The target is a HAD hydrolase-like protein from Corynebacterium.

Target sequence: MSSGTFLLLDIDGTLVDSFRGIRHSLLLALDELGVEHPSEEFLSTIAGPPMEQTLGRLGLDEQTARRGLHAYLRYFGESGWSMSQPYPGALDFLRRAAATPGLTVATCSSKGEGFARQTLEHFDMMEHLAFLGAAEEHGTRRTKIAVLDYVMDRLEIDPQRDTVVLVGDRIHDFEAANARSIDSIAAEWGYGRPDEYAAATHSASDFAATERILSDYFS

Starting minibinder sequence: SEEAKKIYEQLDDETKEYIRQVYEYVKSEYGLEMDLSDLVDDFIDLYLEENGGEYDLDDLRDEIRVNGGVFLIVKAFKEKKEREEQ

The two are predicted to dock like this:
């Protein structure tokens, strides 16, 4: 019954800057639907939340939103996913975390599993992860909290016994962690606004600051 | 509809649990006020309309798993807009 030590990482906005590909794919989908493009202010908020939320915020009816989601996923699969870039320092951070004795590193992302695997493999990140926690493309695991529960079940994580820290960039990351009594670190380099960070346990301006906070948990 | 209800009862427990979990999430996050049973009826009725009154349970299960979330979220935003206009 020994305790374990776990680091759970979001992908988009934490390890990988996917904004350009998400924006590109959404705009192509809207063009296909004949829907007017939203403002740049609106577009600045679309990375992180599930695309379903974005389609609801656009005010589309159910059928148009369904068609929009299908088109978005098609364009993202054709070109959008490959427009991503790792954040500076992300791969080195993963290498160091993977080399830390006793630390199990996994993702916890609402990104679809196929795209998550594709992206992480492309950037040589997958080999540094013990487990891929992501959303099912055609299943019941589609929300951040559902992915968190899945990761905890598969890795046999018990927040009452184990040391667990979640790193993400948006409020839904912090709310999911809070709902399961897990401490969190807000990745300030991602997509979130500063007022979102209040929901997290800590915030960090870069990976070096993140590692300093983590050292208090893992030693 | 009665037909939608009968079709829903034929779905596997995992699919029923999925839509229930998504419903609770959407209700908590977006304030959805319609009953789950009414929303499921609406979803299946729309599916049938799009498919000429025919259905396949495997296809419906896939449709629910792919589109259940966006359907419920859009319904929640429509409810909010309607409340604000009254």
């Amino acid at each position: 019954m020994s305790s374990g030590t776990f680091l759970l990482l979001d992908i988009d906005g934490t390890l990988v800057d996917s904004f350009r590909g998400i924006r590109h794919s959404l705009l192509l989908a809207l063009d296909e639907l004949g829907v007017e493009h939203p403002s740049e202010e609106f577009l600045s908020t679309i990375a992180g939340p599930p695309m379903e939320q974005t389609l609801g915020r656009l005010g589309l009816d159910e059928q148009t939103a369904r068609r929009g989601l299908h088109a978005y996923l098609r364009y993202f699969g054709e070109s959008g996913w490959s427009m991503s870039q790792p954040y500076p320092g992300a791969l080195d951070f993963l290498r160091r975390a993977a080399a830390t004795p006793g630390l199990t590193v996994a993702t916890c992302s609402s990104k679809g599993e196929g795209f998550a695997r594709q992206t992480l493999e492309h950037f040589d990140m997958m080999e540094h992860l013990a487990f891929l926690g992501a959303a099912e493309e055609h299943g019941t695991r589609r929300t951040k909290i559902a992915v968190l529960d899945y990761v905890m079940d598969r890795l046999e994580i018990d927040p009452q016994r184990d040391t667990v820290v979640l790193v993400g960039d948006r409020i839904h990351d912090f709310e999911a962690a809070n709902a399961r009594s897990i401490d969190s670190i807000a990745a300030e380099w991602g997509y979130g606004r500063p007022d979102e960070y209040a929901a997290a346990t800590h915030s960090a301006s870069d990976f070096a600051a993140t590692e300093r906070i983590l050292s208090d948990y893992f030693s | 509809s009665e037909e939608a209800k009968k079709i829903y009862e034929q779905l596997d427990d995992e699919t029923k649990e999925y839509i229930r979990q998504v419903y609770e999430y959407v209700k908590s996050e977006y304030g959805l006020e319609m009953d789950l049973s009414d929303l499921v009826d609406d979803f299946i009725d729309l599916y049938l309309e799009e498919n000429g009154g025919e259905y396949d349970l495997d296809d419906l299960r896939d449709e629910i798993r792919v589109n259940g979330g966006v359907f419920l979220i859009v319904k929640a935003f429509k409810e909010k807009k309607e409340r604000e206009e009254q």

All structures and outcomes described here are computed predictions, with no experimental measurement behind them.

## Trial 1: E50L

E50L, in the binder's helix 3, gives a much poorer predicted binder than the starting design, which remains the template. E50 hydrogen-bonds to target Q63 and forms a salt bridge with target R66. Leucine can do neither, which probably explains why the mutant has no reliable placement on the target.

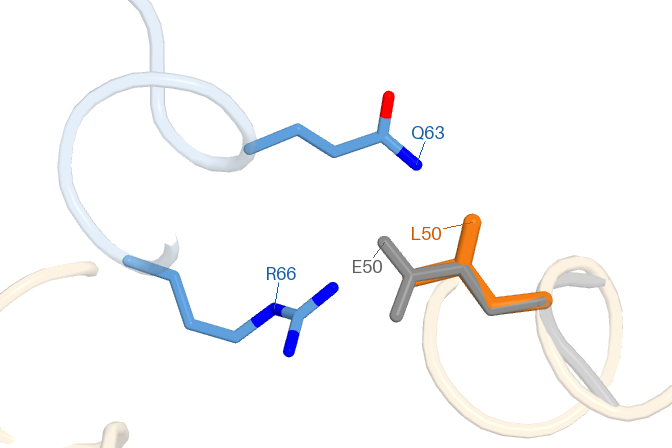
E50L overlaid on the template's pose near target Q63 and R66, with the old side chain gray, the new one orange and target residues blue. Only one of the repeated predictions is pictured each time, with dashes for its possible hydrogen bonds; the description keeps to bonds found in a majority of the models.

## Trial 2: Y18R

With Y18R in helix 2, the design underperforms in silico, so tyrosine stays. Y18 rests against the target loop at G139 and T140, whereas the mutant's binding mode is uncertain. A flexible, charged side chain may cover this loop less well than a flat ring.

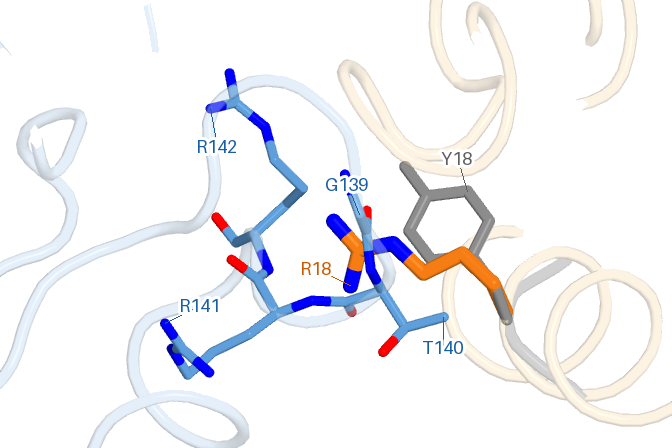
Y18R overlaid on the template's pose, beside target G139 to R142.

## Trial 3: K75Q

K75Q, in helix 4, underperforms badly in silico and is dropped. K75 lies against target E62 and pairs with its charge; with glutamine, no convincing complex emerges. Since glutamine is still long and polar, the missing positive charge is the likely cause.

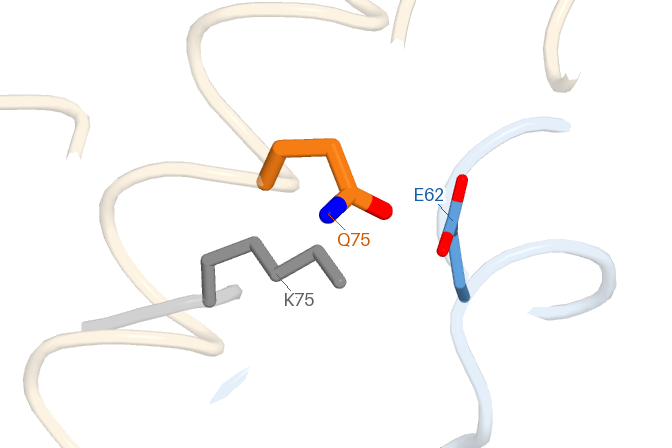
K75Q next to target E62.

## Trial 4: V66I and F77L

Combining V66I and F77L in helix 4 makes a far poorer predicted binder, and neither is kept. In the template, V66 touches target H70 and H138, while F77 covers target G56 and R57. The mutant cannot be placed with confidence, and this trial cannot tell whether the added bulk at 66, the lost ring at 77 or both are responsible.

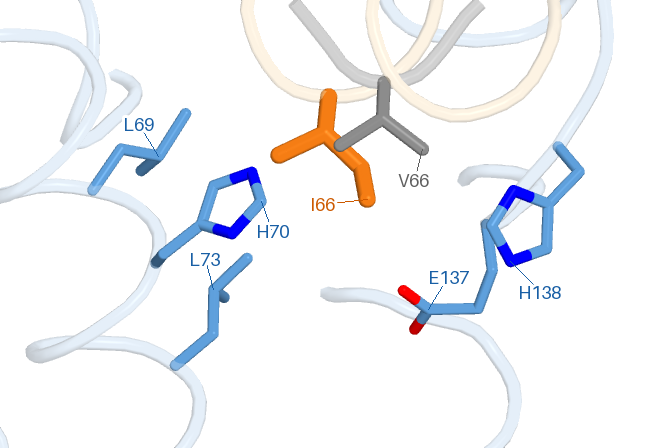
V66I among target L69, H70, L73, E137 and H138.

## Trial 5: V66K and I73V

The helix 4 pair V66K and I73V outperforms the starting design in silico and becomes the template. K66 retains valine's contact with target H138 but gives up H70, and V73 meets target E52 just as isoleucine did. These contacts do not explain the gain, and neither mutation can be credited alone.

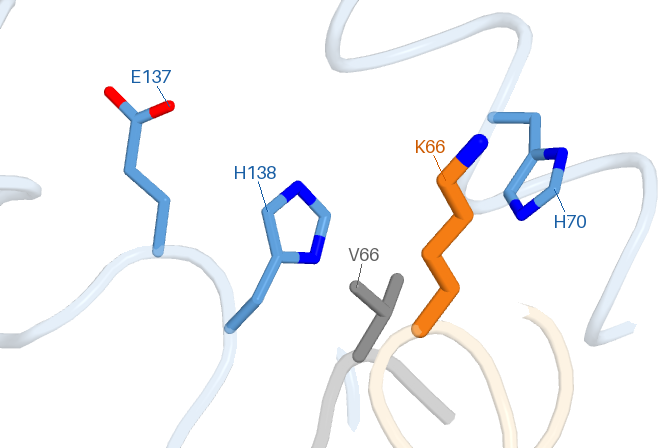
V66K with target H70, E137 and H138.

## Trial 6: E33Q

E33Q, in a binder loop, yields a better predicted binder and is carried forward. Neither side chain makes a persistent contact with the target. Removing a negative charge might help long-range electrostatics or the loop's own conformation, but the interface offers no direct explanation.

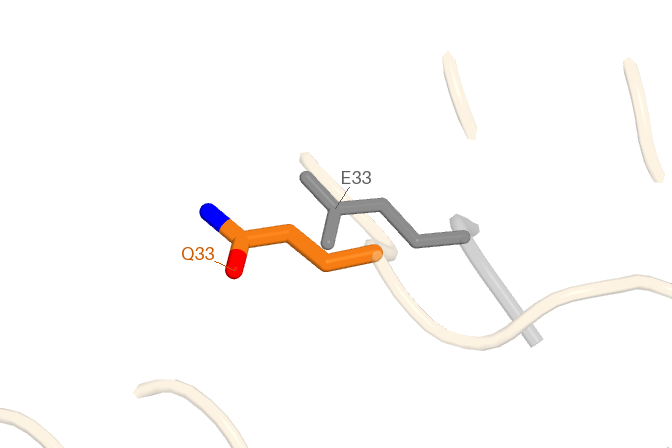
E33Q, with no target residue near enough to draw.

## Trial 7: F77L

On its own, F77L in helix 4 underperforms the template by a wide margin in silico and is discarded. Here F77 spans target Q53, G56 and R57, while the leucine mutant finds no well-defined pose. Glycine leaves an open patch on the target helix, which a broad ring plausibly covers better. This mutation may therefore have been enough to spoil trial 4.

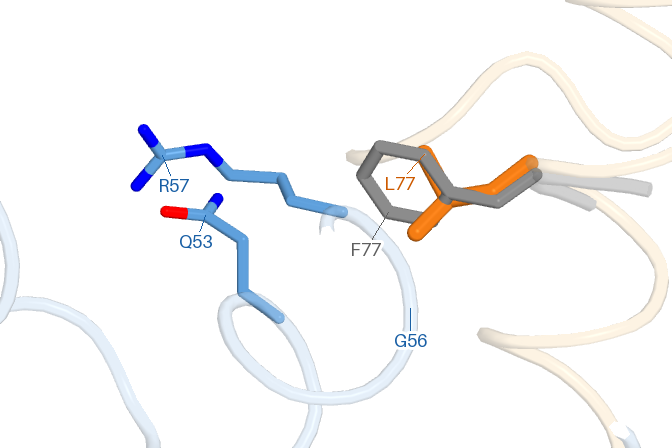
F77L overlaid on the template's pose, against target Q53, G56 and R57.

## Trial 8: G69M

G69M, in helix 4, produces a much better predicted binder, which takes over as the template. G69 has no stable target contact, but M69 reaches both E52 on a target helix and T140 on a target loop. Its flexible, nonpolar side chain appears to fill unused space between them. Replacing glycine may also stabilize the binder's helix.

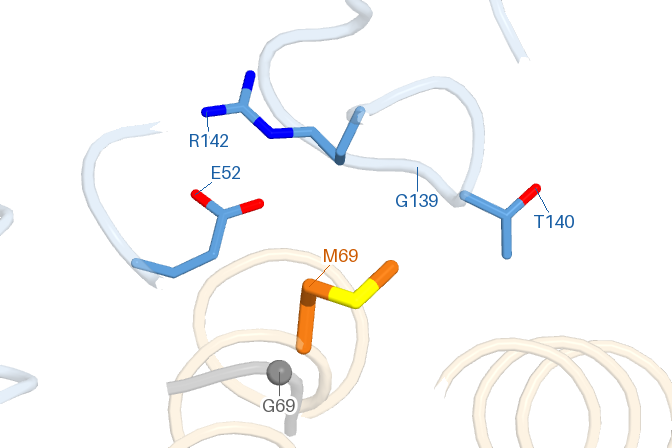
G69M with target E52, G139, T140 and R142.

## Trial 9: V70F

One residue along, V70F is a far poorer predicted binder, so valine is retained. V70 nestles against target E52, A65 and L69, a largely nonpolar site that seems sized for a small side chain. The mutant has no dependable docked arrangement, probably because the ring is too large to fit.

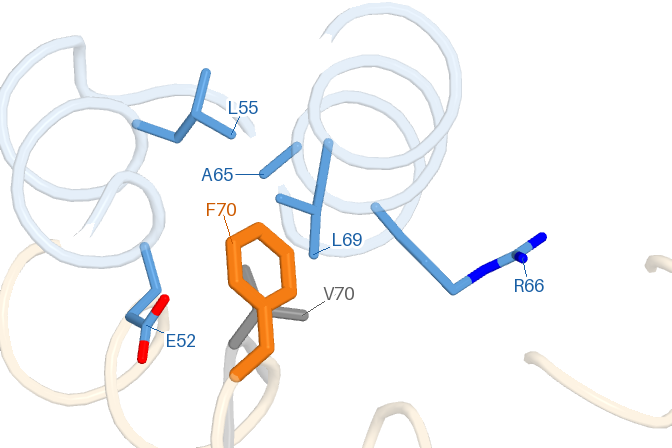
V70F among target E52, L55, A65, R66 and L69.

## Trial 10: V74S

In silico, V74S in helix 4 underperforms heavily and is set aside. V74 sits against target D61 and E62, whereas serine reaches only E62. Elsewhere, binder V70 picks up target R66, but binder Y25 loses a hydrogen bond to target T143. Valine's nonpolar bulk may help seat the whole binder, which would account for these distant changes.

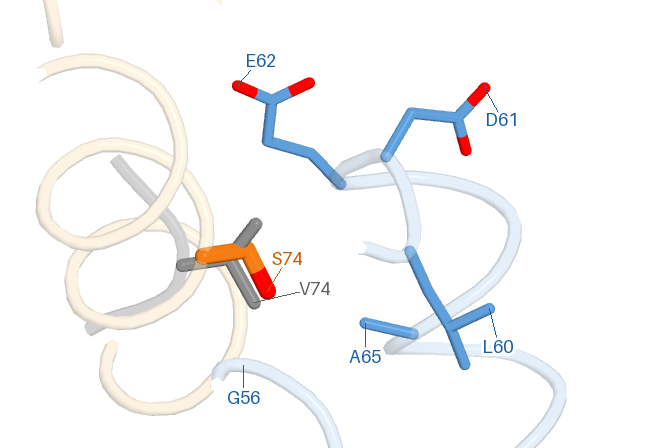
V74S near target G56, L60, D61, E62 and A65.

## Trial 11: Y25F and N67S

Y25F in helix 2 and N67S in helix 4 together perform about level with the template in silico, and are not adopted. F25 loses tyrosine's hydrogen bonding to target T143 but still touches it, and adds T140. N67 contacts target R66 and hydrogen-bonds to H70; S67 keeps the R66 contact and hydrogen-bonds there instead.

Binder E63 also gains a salt bridge to target R66, while binder V70 and V74 add contacts with target L55 and A65, respectively. Gains and losses may cancel, though the mutations' separate effects are unknown.

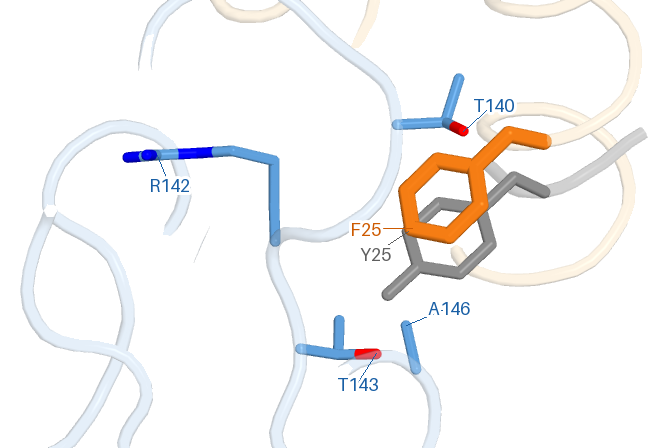
Y25F beside target T140, R142, T143 and A146.

## Trial 12: R65Y and F77L

Pairing R65Y with F77L in helix 4 gives a much poorer predicted binder, leaving the template unchanged. Binder position 65 only grazes target H138 and G139 with either side chain. L77 keeps target G56 but loses Q53 and R57, and binder Y30 loses its hydrogen bond to target Q53, although binder V70 gains target R66. Given trial 7, F77L is the likelier cause.

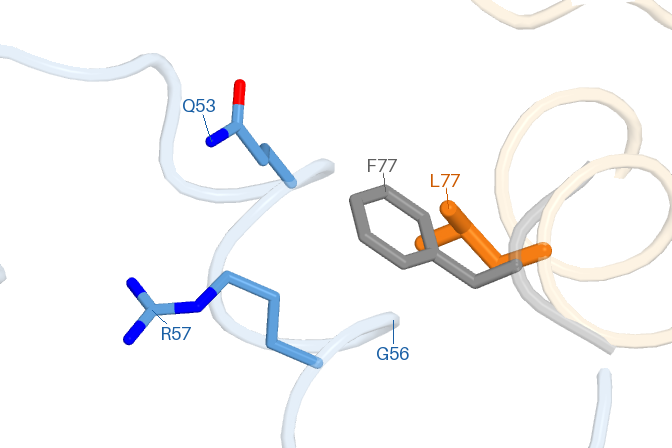
F77L facing target Q53, G56 and R57.

## Trial 13: F77S

The F77S mutant underperforms sharply in silico and is not kept. Of the ring's target partners, Q53, G56 and R57, serine retains only G56, and binder Y25 loses a hydrogen bond to target T143. A small polar group apparently cannot replace the ring's broad surface.

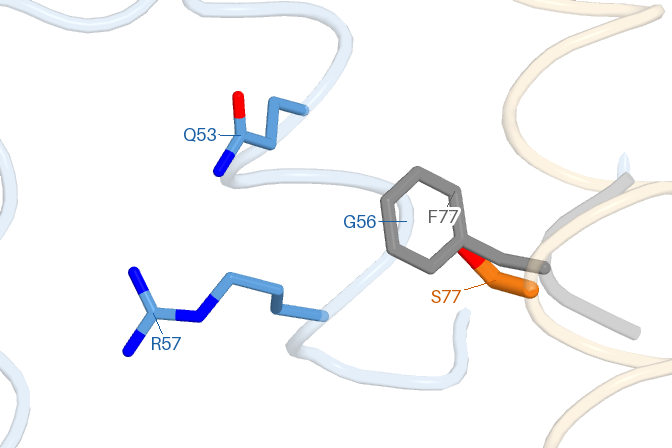
F77S with target Q53, G56 and R57.

## Trial 14: F77D

F77D also makes a far poorer predicted binder, and phenylalanine stays. Aspartate could in principle pair with target R57, but no such salt bridge appears: it touches only G56, losing Q53 and R57. Leucine, serine and aspartate differ widely in polarity, so their shared problem is probably the missing size and shape of the ring.

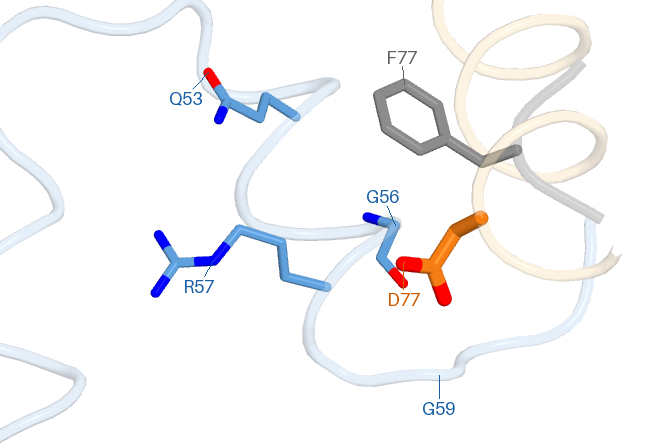
F77D near target Q53, G56, R57 and G59.

## Trial 15: K75M and F77L

With K75M and F77L in helix 4, the design greatly underperforms in silico, and both are dropped. M75 has no lasting target contact, so lysine's salt bridge to target E62 is gone. L77 again holds target G56 without Q53 or R57, and binder Y30 no longer hydrogen-bonds to Q53. Trials 3 and 7 suggest that both mutations could contribute.

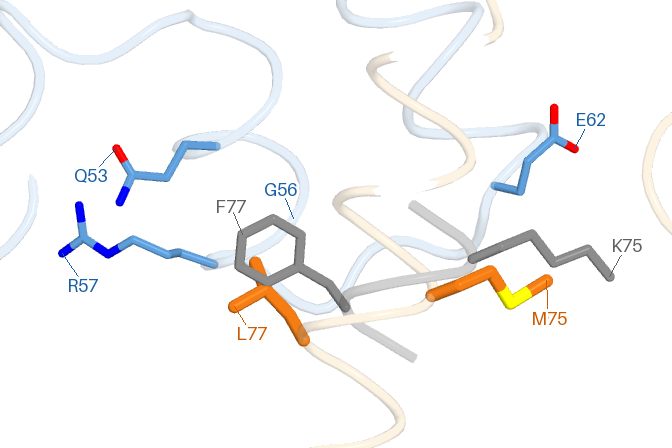
F77L and K75M with target Q53, G56, R57 and E62.

## Trial 16: Y25M

Y25M, in helix 2, is a comparable predicted binder, and the template stands. Methionine remains against target T143 but lacks tyrosine's hydrogen bonding to it, including to its backbone. Together with trial 11, this suggests that packing here can suffice without the hydroxyl.

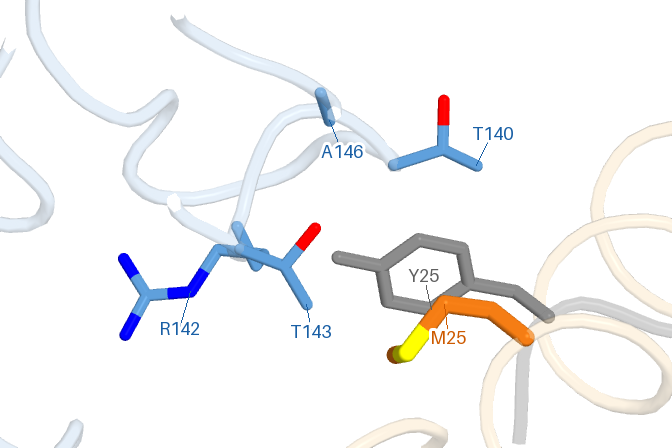
Y25M beside target T140, R142, T143 and A146.

## The final design

The best design carries V66K, I73V, E33Q and G69M. It is a far better predicted binder than the start, with a confidently modelled interface.

Final sequence: SEEAKKIYEQLDDETKEYIRQVYEYVKSEYGLQMDLSDLVDDFIDLYLEENGGEYDLDDLRDEIRKNGMVFLVVKAFKEKKEREEQ

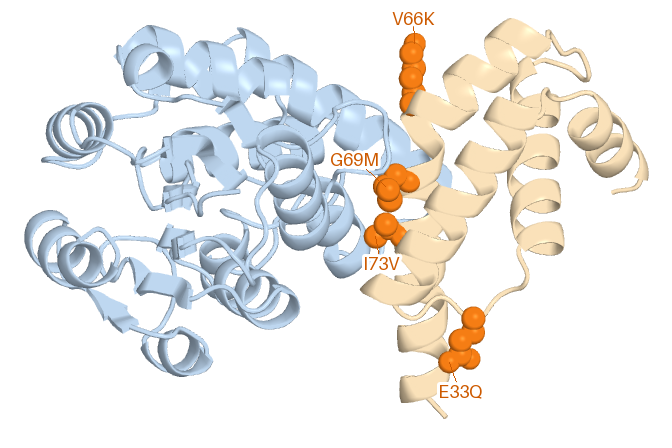
The final complex, with the target pale blue, the binder pale orange and side chains that differ from the start as orange spheres.

## What this target wants

The predictions favor an interface carried by binder helix 4, with nonpolar side chains matched in size to their sites. That means methionine at 69 between target E52 and T140, compact valines at 70 and 74, and an aromatic ring at 77 across target Q53, G56 and R57.

Around these, they favor complementary charges: positive at binder 75 for target E62, which the untested binder K78 also engages, and negative at binder 50 for target R66. On helix 2, tyrosine is preferred to arginine at 18, while 25 appears to accept other large nonpolar residues. Binder Q33 and the K66/V73 pair are worth keeping, although their benefit is unexplained.

The changes to avoid are neutralizing 50 or 75, putting a bulky ring at 70, making 74 small and polar, and removing the ring at 77.